Client: The site on this Actinomycetota hemoglobin mixes small nonpolar patches with histidines and charges of both signs. How can a minibinder cover the former while satisfying the latter?

The target: MSDPTIYEFIGGGDTLRGLAEAHYRRCTTDPVLRQVFGTEPRPEHAVHLADWLGEVFGGPATYTEKHGGHEALLLHHAGKHITEDQRAAFVRAFAEAADEVGVPGDEHLRARLTSYLEWGTAIAKDVSQATPADISSTDPVPKWGWDEKDSPA

The starting binder: SEEYEVFKKRSPEDQKLIIEALELLAEYIAKTKGEEEARRKAGLVLNYAVYQDEEQLREVIEDLKRRLAQ

Backbone model:
């Protein structure tokens, strides 16, 4: 085994599950974020987010196989009308959750996580302005590696 | 199913809106993209609908009714 994926480096599925749970708790308690997420926990949310991030960062293709893939992810955002303040709060909450659960403080890792979150939430914000009738995708779940050429433009 | 368990916990009023949104989405997709595509997307559409609140459901229902009236 030469170089670990981000998934392997961060600690795999168990770490991502803890991260997703800590992040989701912030999403349902933060005054800005709970406007999108509500205050009633969805027990499946953290599992879906962890599986998504795992696939994005080089882990198993669980989101594609079990949760409907890229199209399902986009469709899930339809009609939510996410604002820039909500998008930015989501990214900040993710970084705070990473600190809480002890994600390594490696500067390169943290830069790549932030880079993905900024890119992915910008797309989610745009898609959130559409109705489900207008959303379709045949693209795979995006992949995100250590270098910028390991990720979509 | 996960979606069915979520649906069962919703109020009767919300359940009616979810069913209406599902029927309109399926009809619209079948009309615009064909029955095979409507069938392919059925699970995704169900997942979408069961997690929408009342305001979101009313918005999408109104939009779909307008589109189908074309």
């Amino acid at each position: 085994m030469s170089d670990p994926t981000i998934y392997e480096f961060i600690g795999g599925g168990d770490t991502l599950r803890g991260l997703a749970e800590a992040h989701y708790r912030r999403c349902t308690t933060d005054p800005v974020l709970r406007q999108v997420f509500g205050t009633e926990p969805r027990p499946e949310h953290a599992v879906h987010l962890a599986d998504w991030l795992g696939e994005v960062f080089g882990g198993p293709a669980t989101y594609t196989e079990k949760h409907g893939g890229h199209e399902a992810l986009l469709l899930h955002h339809a009609g939510k009308h996410i604002t820039e303040d909500q998008r930015a709060a989501f990214v900040r909450a993710f970084a705070e959750a990473a600190d809480e659960v002890g994600v390594p403080g490696d500067e390169h890792l943290r830069a790549r996580l932030t880079s993905y979150l900024e890119w992915g939430t910008a797309i989610a914000k745009d898609v959130s302005q559409a109705t489900p009738a207008d959303i379709s995708s045949t693209d795979p779940v995006p992949k995100w590696g250590w270098d910028e050429k390991d990720s979509p433009a | 199913s996960e979606e069915y368990e979520v649906f069962k916990k919703r109020s009767p009023e919300d359940q009616k809106l979810i069913i209406e949104a599902l029927e309109l989405l399926a009809e619209y997709i079948a009309k615009t993209k064909g029955e095979e595509e409507a069938r392919r997307k059925a699970g995704l559409v169900l997942n979408y609908a069961v997690y929408q609140d009342e305001e979101q459901l009313r918005e999408v229902i109104e939009d779909l009714k307008r589109r189908l009236a074309q």

Consultant: We can compare each round's mutations with the running best, initially your starting binder, and carry forward only improvements. None of these binders has been made or tested, so all structures and binding effects are predictions.

Client: Is the R40E/R67N variant going to bind the target worse?

Consultant: Yes, far worse, by prediction. Binder Arg40, on helix 3, loses its salt bridge to target Glu71, and binder Arg67, on helix 4, loses its bridge to target Asp134. The new glutamate finds no steady partner, and the asparagine only grazes target Thr131. Either loss could be responsible.

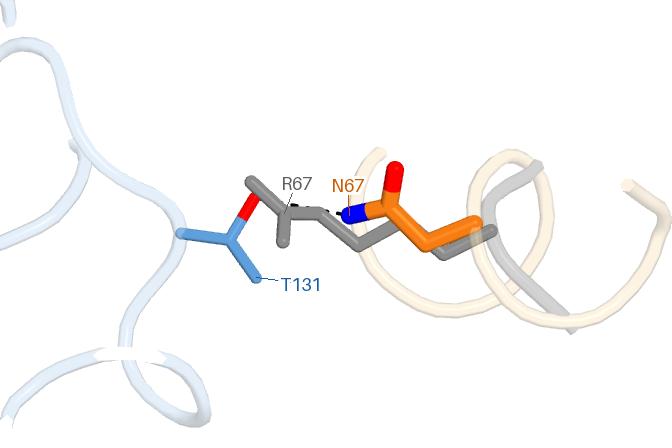
R67N near target Thr131, with the old binder laid onto the new pose, the old side chain gray, the new one orange and the target's residues blue. Here and below, any dashes link polar atoms that lie close in one sampled model; a bond that most other predictions lack is treated as absent in the text.

Client: What is the expected outcome of L25K/Y28F/L44E relative to the running best?

Consultant: Likely much impaired. Originally, the binder's Leu25 and Tyr28, on helix 2, rest on target Pro132 and Ala133, while its Leu44 lies against target Gly68, Glu71 and Ala72. Charges may be costly in those packed positions, but the variant cannot be placed reliably enough to tell.

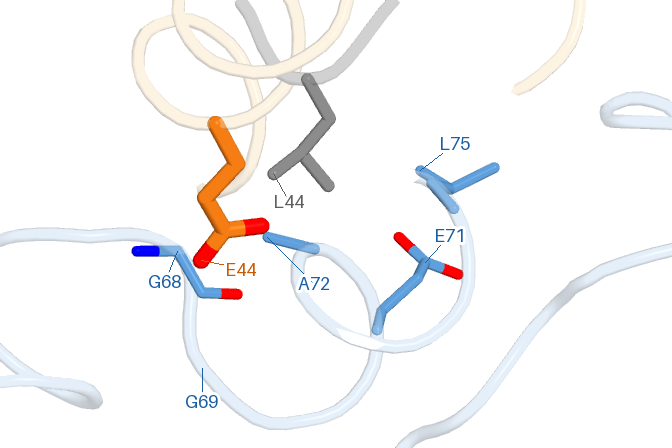
L44E with target Gly68, Glu71, Ala72 and Leu75.

Client: Will K41E let the binder engage the target more strongly?

Consultant: No, less strongly, as modelled. Binder Lys41, on helix 3, pairs with target Glu71 and hydrogen-bonds to the backbone of target Ile135. Glutamate does neither, and the neighboring binder Arg40 loses its bridge too. An acid seems unwelcome opposite another acid.

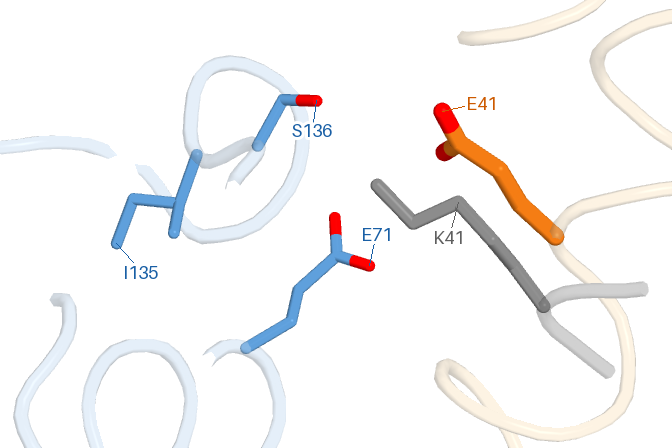
K41E with target Glu71, Ile135 and Ser136.

Client: True or false: with R40M/L64Y, the binder no longer binds as well as the running best.

Consultant: False; it is predicted to bind about as well. Methionine gives up the bridge to target Glu71. On helix 4, where leucine only brushes target Ala133, tyrosine covers target Pro132 and Ala133 and hydrogen-bonds to Thr131. Gains may offset losses, or neither may matter much. Both mutations are left behind.

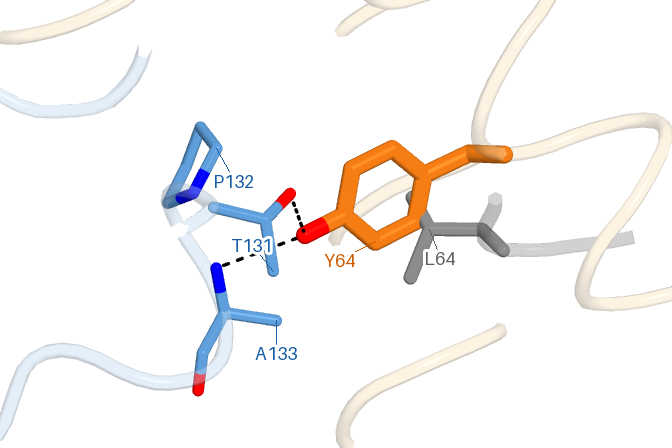
L64Y with target Thr131, Pro132 and Ala133.

Client: Should I expect K41E/L44I/R67M to leave binding intact, or change it?

Consultant: Expect a large change for the worse. No dependable bound arrangement emerges. K41E is already unfavorable alone; here the binder also lacks the charge that pairs with target Asp134, and its Leu44 becomes differently branched. Their shares cannot be separated.

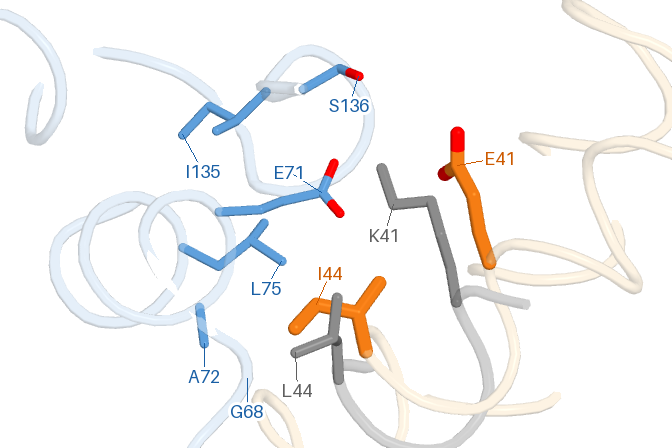
L44I and K41E with target Gly68, Glu71, Ala72 and Ile135.

Client: Is R67Y predicted to strengthen or weaken binding?

Consultant: Predicted to weaken it. Tyrosine leans on target Thr131 in place of arginine's bridge to target Asp134, and binder Glu59 loses its hydrogen bond to target His81. Packing here apparently fails to repay the lost charge pair.

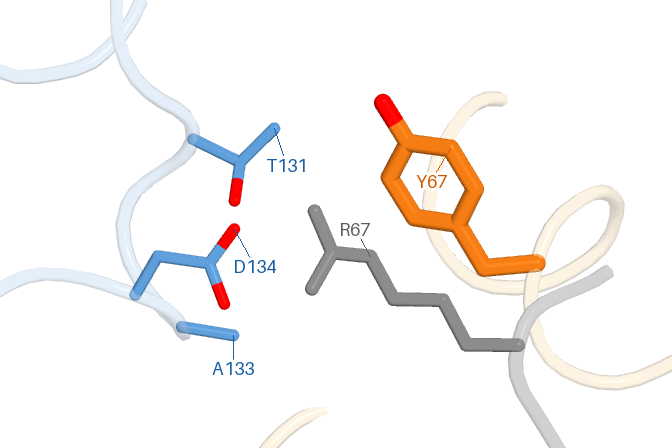
R67Y with target Thr131, Ala133 and Asp134.

Client: Is Y48I/V60F/R67M going to bind worse?

Consultant: Yes, worse, in the prediction. Binder Tyr48, on helix 3, spans target Leu75 and Pro132, whereas isoleucine reaches only Leu75. Binder Phe60 keeps valine's contact with that proline, and methionine exchanges the bridge to target Asp134 for contact with Thr131. Shorter reach and lost charge may both contribute.

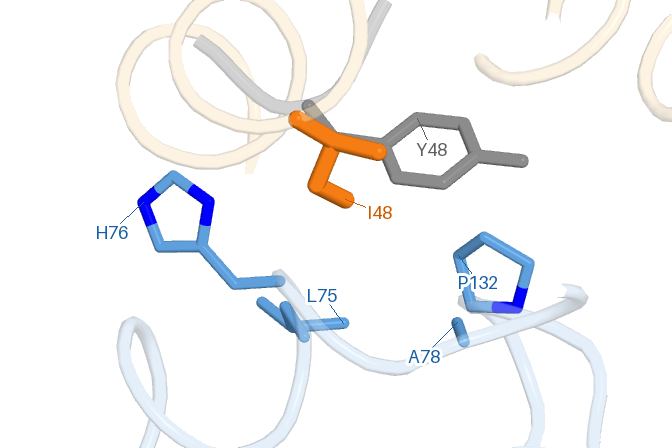
Y48I with target Leu75, His76 and Pro132.

Client: How is K41H/E59Y expected to compare with the running best?

Consultant: Likely comparable, so it is not adopted. Histidine replaces the salt bridge to target Glu71 with a hydrogen bond and touches target Leu75, while tyrosine drops the bond to target His81. The binder shifts, and its Lys33 now pairs with target Glu71, which may compensate.

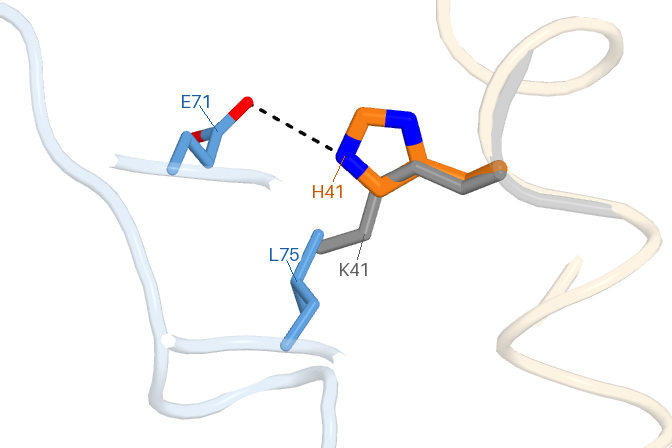
K41H with target Glu71 and Leu75, the old binder laid onto the new pose.

Client: Will L44I/Y48R/R67K let the binder engage more strongly?

Consultant: No, far less strongly, as computed. With no trustworthy placement, the new contacts are unknown. One suspect is the arginine, which brings a charge to where binder Tyr48 covers the target's nonpolar Leu75 and Pro132, but the other mutations also alter interface side chains.

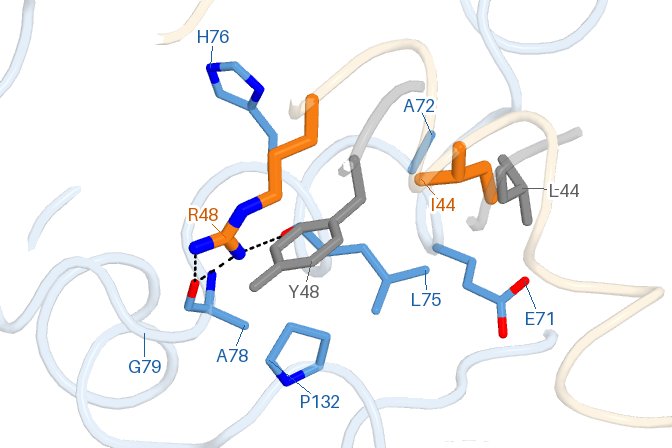
Y48R and L44I with target Glu71, Ala72, Leu75 and Pro132.

Client: True or false: with L25Y/E59Q/V60I, the binder no longer matches the running best.

Consultant: True, it is expected to bind much less well. Binder Tyr25 extends leucine's contact from target Pro132 to Ala133. On helix 4, however, glutamine lets go of target His81, and isoleucine loses valine's hold on target Pro132. These modest changes don't fully explain so large a drop.

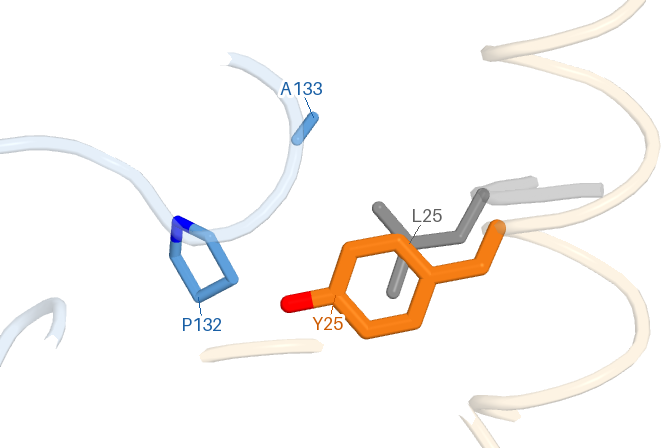
L25Y with target Pro132 and Ala133.

Client: Should I expect Q52E to leave binding intact, or change it?

Consultant: Expect a change for the better. Binder Gln52, in the loop after helix 3, only skims target Ala78 and Lys80. Glutamate has nearly the same shape but forms a salt bridge with that lysine, the likely source of the gain. This becomes the running best.

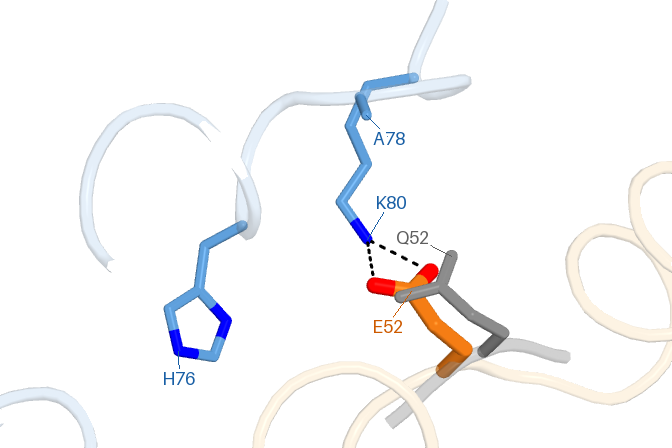
Q52E with target His76, Ala78 and Lys80.

Client: Is Y51F predicted to strengthen or weaken that design's binding?

Consultant: Neither; predicted binding stays about the same. Binder Tyr51, ending helix 3, lies against target Arg42, Glu44, His48 and His76, with a backbone hydrogen bond to Arg42. Phenylalanine keeps all but the arginine contacts, suggesting that the hydroxyl is dispensable. The running best keeps tyrosine.

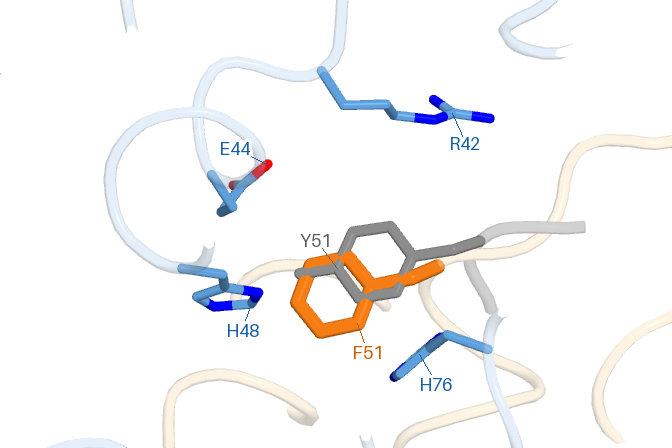
Y51F with target Arg42, Glu44, His48 and His76.

Client: Is L25H/K41D/D53S going to bind worse?

Consultant: Yes, it is modelled as worse. Binder Asp41 puts a negative charge beside target Glu71 where lysine offers a bridge, echoing K41E. Binder His25 keeps target Pro132 but loses Ala133, and the loop serine gives up a faint contact with target Arg42. Repulsion is plausible, though not isolated.

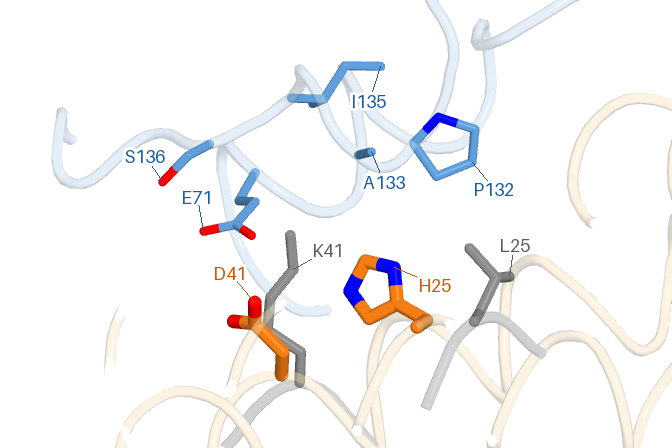
K41D and L25H with target Glu71, Pro132, Ala133 and Ile135.

Client: What outcome is expected for Y51W/L64W against the running best?

Consultant: Likely severely impaired. Binder Trp51 trades target His76 for His45, and binder Trp64 settles on target Thr131 and Pro132. Meanwhile the binder's Val60 leaves that proline and its Arg67 loses target Asp134. The bulky rings may displace better interactions than they supply.

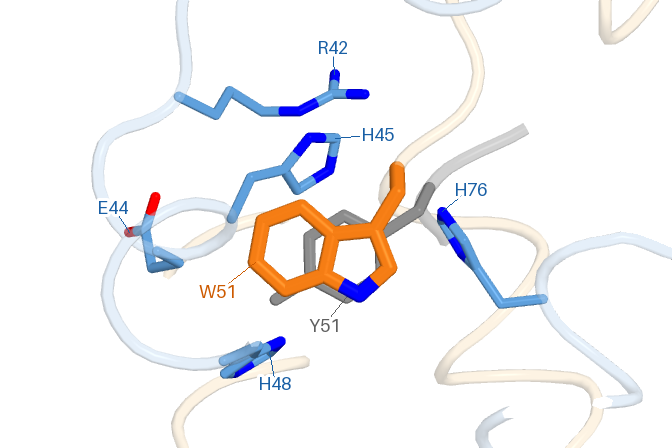
Y51W with target Arg42, Glu44, His45, His48 and His76.

Client: Will E59Y/R67K let the binder engage more strongly?

Consultant: No, less strongly, by prediction. Binder Tyr59 preserves a hydrogen bond to target His81 and adds packing there and on Gly79. Binder Lys67 touches target Thr131 but makes no bridge to Asp134. Positive charge alone may be insufficient without arginine's reach and geometry.

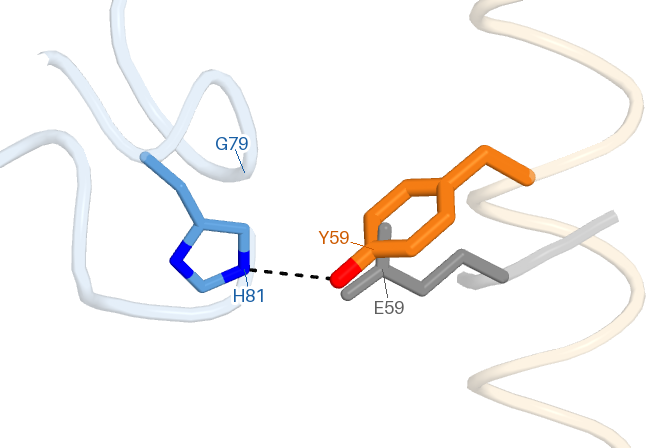
E59Y with target Gly79 and His81.

Client: True or false: with L25F/V60T, the binder no longer binds as well as the running best.

Consultant: False; it is predicted to bind far better, and both mutations join Q52E in the running best. Like their predecessors, binder Phe25 covers target Pro132 and Ala133, and binder Thr60 touches that proline. Elsewhere, binder Leu44 gains target Leu75 and binder Glu52 hydrogen-bonds to target His76. Binder Glu37 is no longer close to the like charge of target Glu71, although binder Arg40 loses its bridge there. The binder may simply seat better; neither mutation can take sole credit.

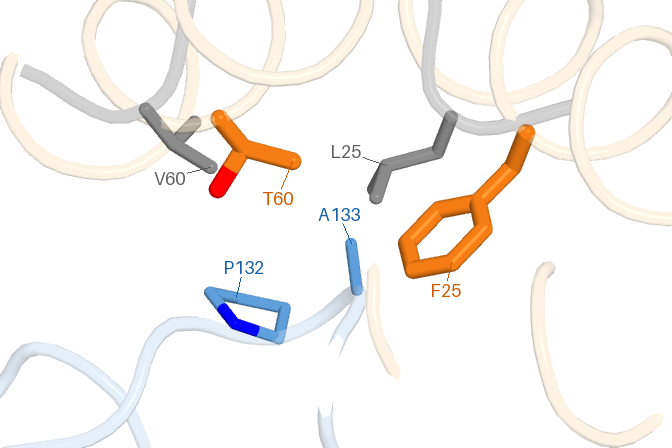
L25F and V60T with target Pro132 and Ala133.

Client: Should I expect Y28F/Y48L/Q56S to leave binding intact, or change it?

Consultant: Expect it to become much worse. Binder Phe28 retains target Ala133, and binder Ser56 gains a hydrogen bond to target Lys80. But binder Leu48 exchanges target Leu75 for His76, the binder's Glu52 loses its bond to that histidine, and its Thr60 leaves target Pro132. Losing the ring at position 48 may unsettle the whole patch.

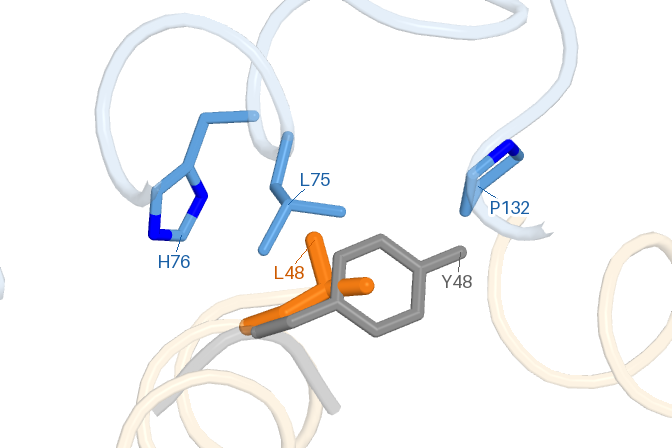
Y48L with target Leu75, His76 and Pro132.

Client: Is Y28R predicted to strengthen or weaken binding?

Consultant: Predicted to weaken it greatly. Binder Tyr28 rests on target Ala133, while the arginine variant has no credible bound position. A flexible, charged chain probably substitutes poorly for a ring, either against that alanine or within the binder's own fold.

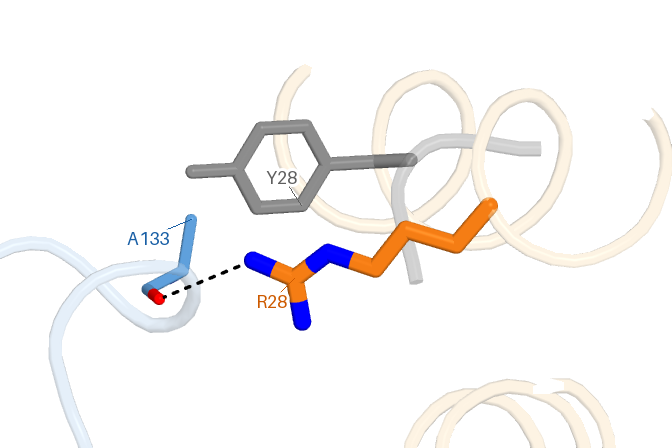
Y28R with target Ala133.

Client: Is A26I/Y51F/Q56M going to bind worse?

Consultant: No, better, as predicted, so all three are kept. On helix 4, binder Met56 fits against target Gly79, Lys80 and Pro132, which glutamine hardly reaches. Binder position 26 has no steady target contact before or after, and binder Phe51 keeps target Glu44 and His48 while losing Arg42 and His76. Binder Asp53 also gains a bridge to target Lys80. Since Y51F alone is neutral in an earlier design, methionine is a plausible but unproven cause.

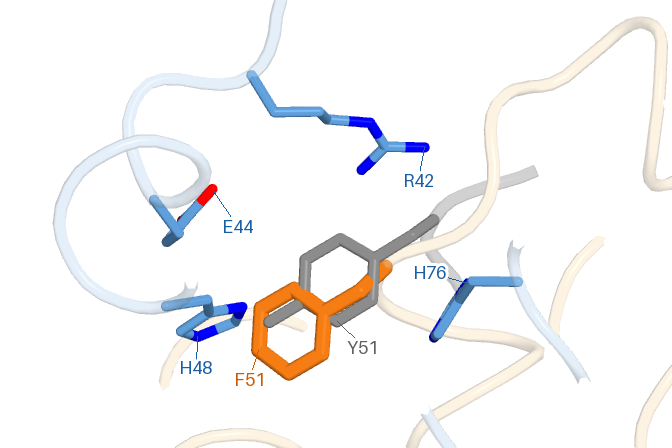
Y51F with target Arg42, Glu44, His48 and His76.

Client: Which design is best overall?

Consultant: The one carrying L25F/A26I/Y51F/Q52E/Q56M/V60T. It is predicted to bind far better than the start, with a confidently modelled interface.

Its sequence: SEEYEVFKKRSPEDQKLIIEALELFIEYIAKTKGEEEARRKAGLVLNYAVFEDEEMLRETIEDLKRRLAQ

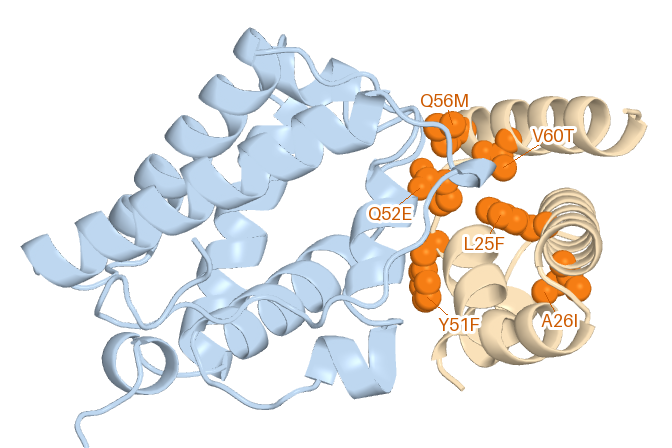
The whole final complex, with the target pale blue, the binder pale orange and side chains that differ from the start as orange spheres.

Client: What does this target want from a binder?

Consultant: The predictions favor uncharged packing over target Leu75, Pro132 and Ala133, supplied by binder Phe25, Tyr28, Leu44 and Tyr48, with Met56 and Thr60 alongside. Several of these preferences rest on grouped mutations. Around that center they favor complementary charges: binder Lys41 for target Glu71, binder Glu52 for target Lys80, and binder Arg67 for target Asp134. Binder position 51 accepts tyrosine or phenylalanine, and the bridge from binder Arg40 appears expendable.

They argue against acids at binder position 41, charges in the packed center, aliphatic replacements for its Tyr48, any tried substitute for its Arg67, and tryptophans at positions 51 and 64 together. Added contact is a poor guide to predicted binding when it comes at the expense of the central packing or the charge pairs that matter.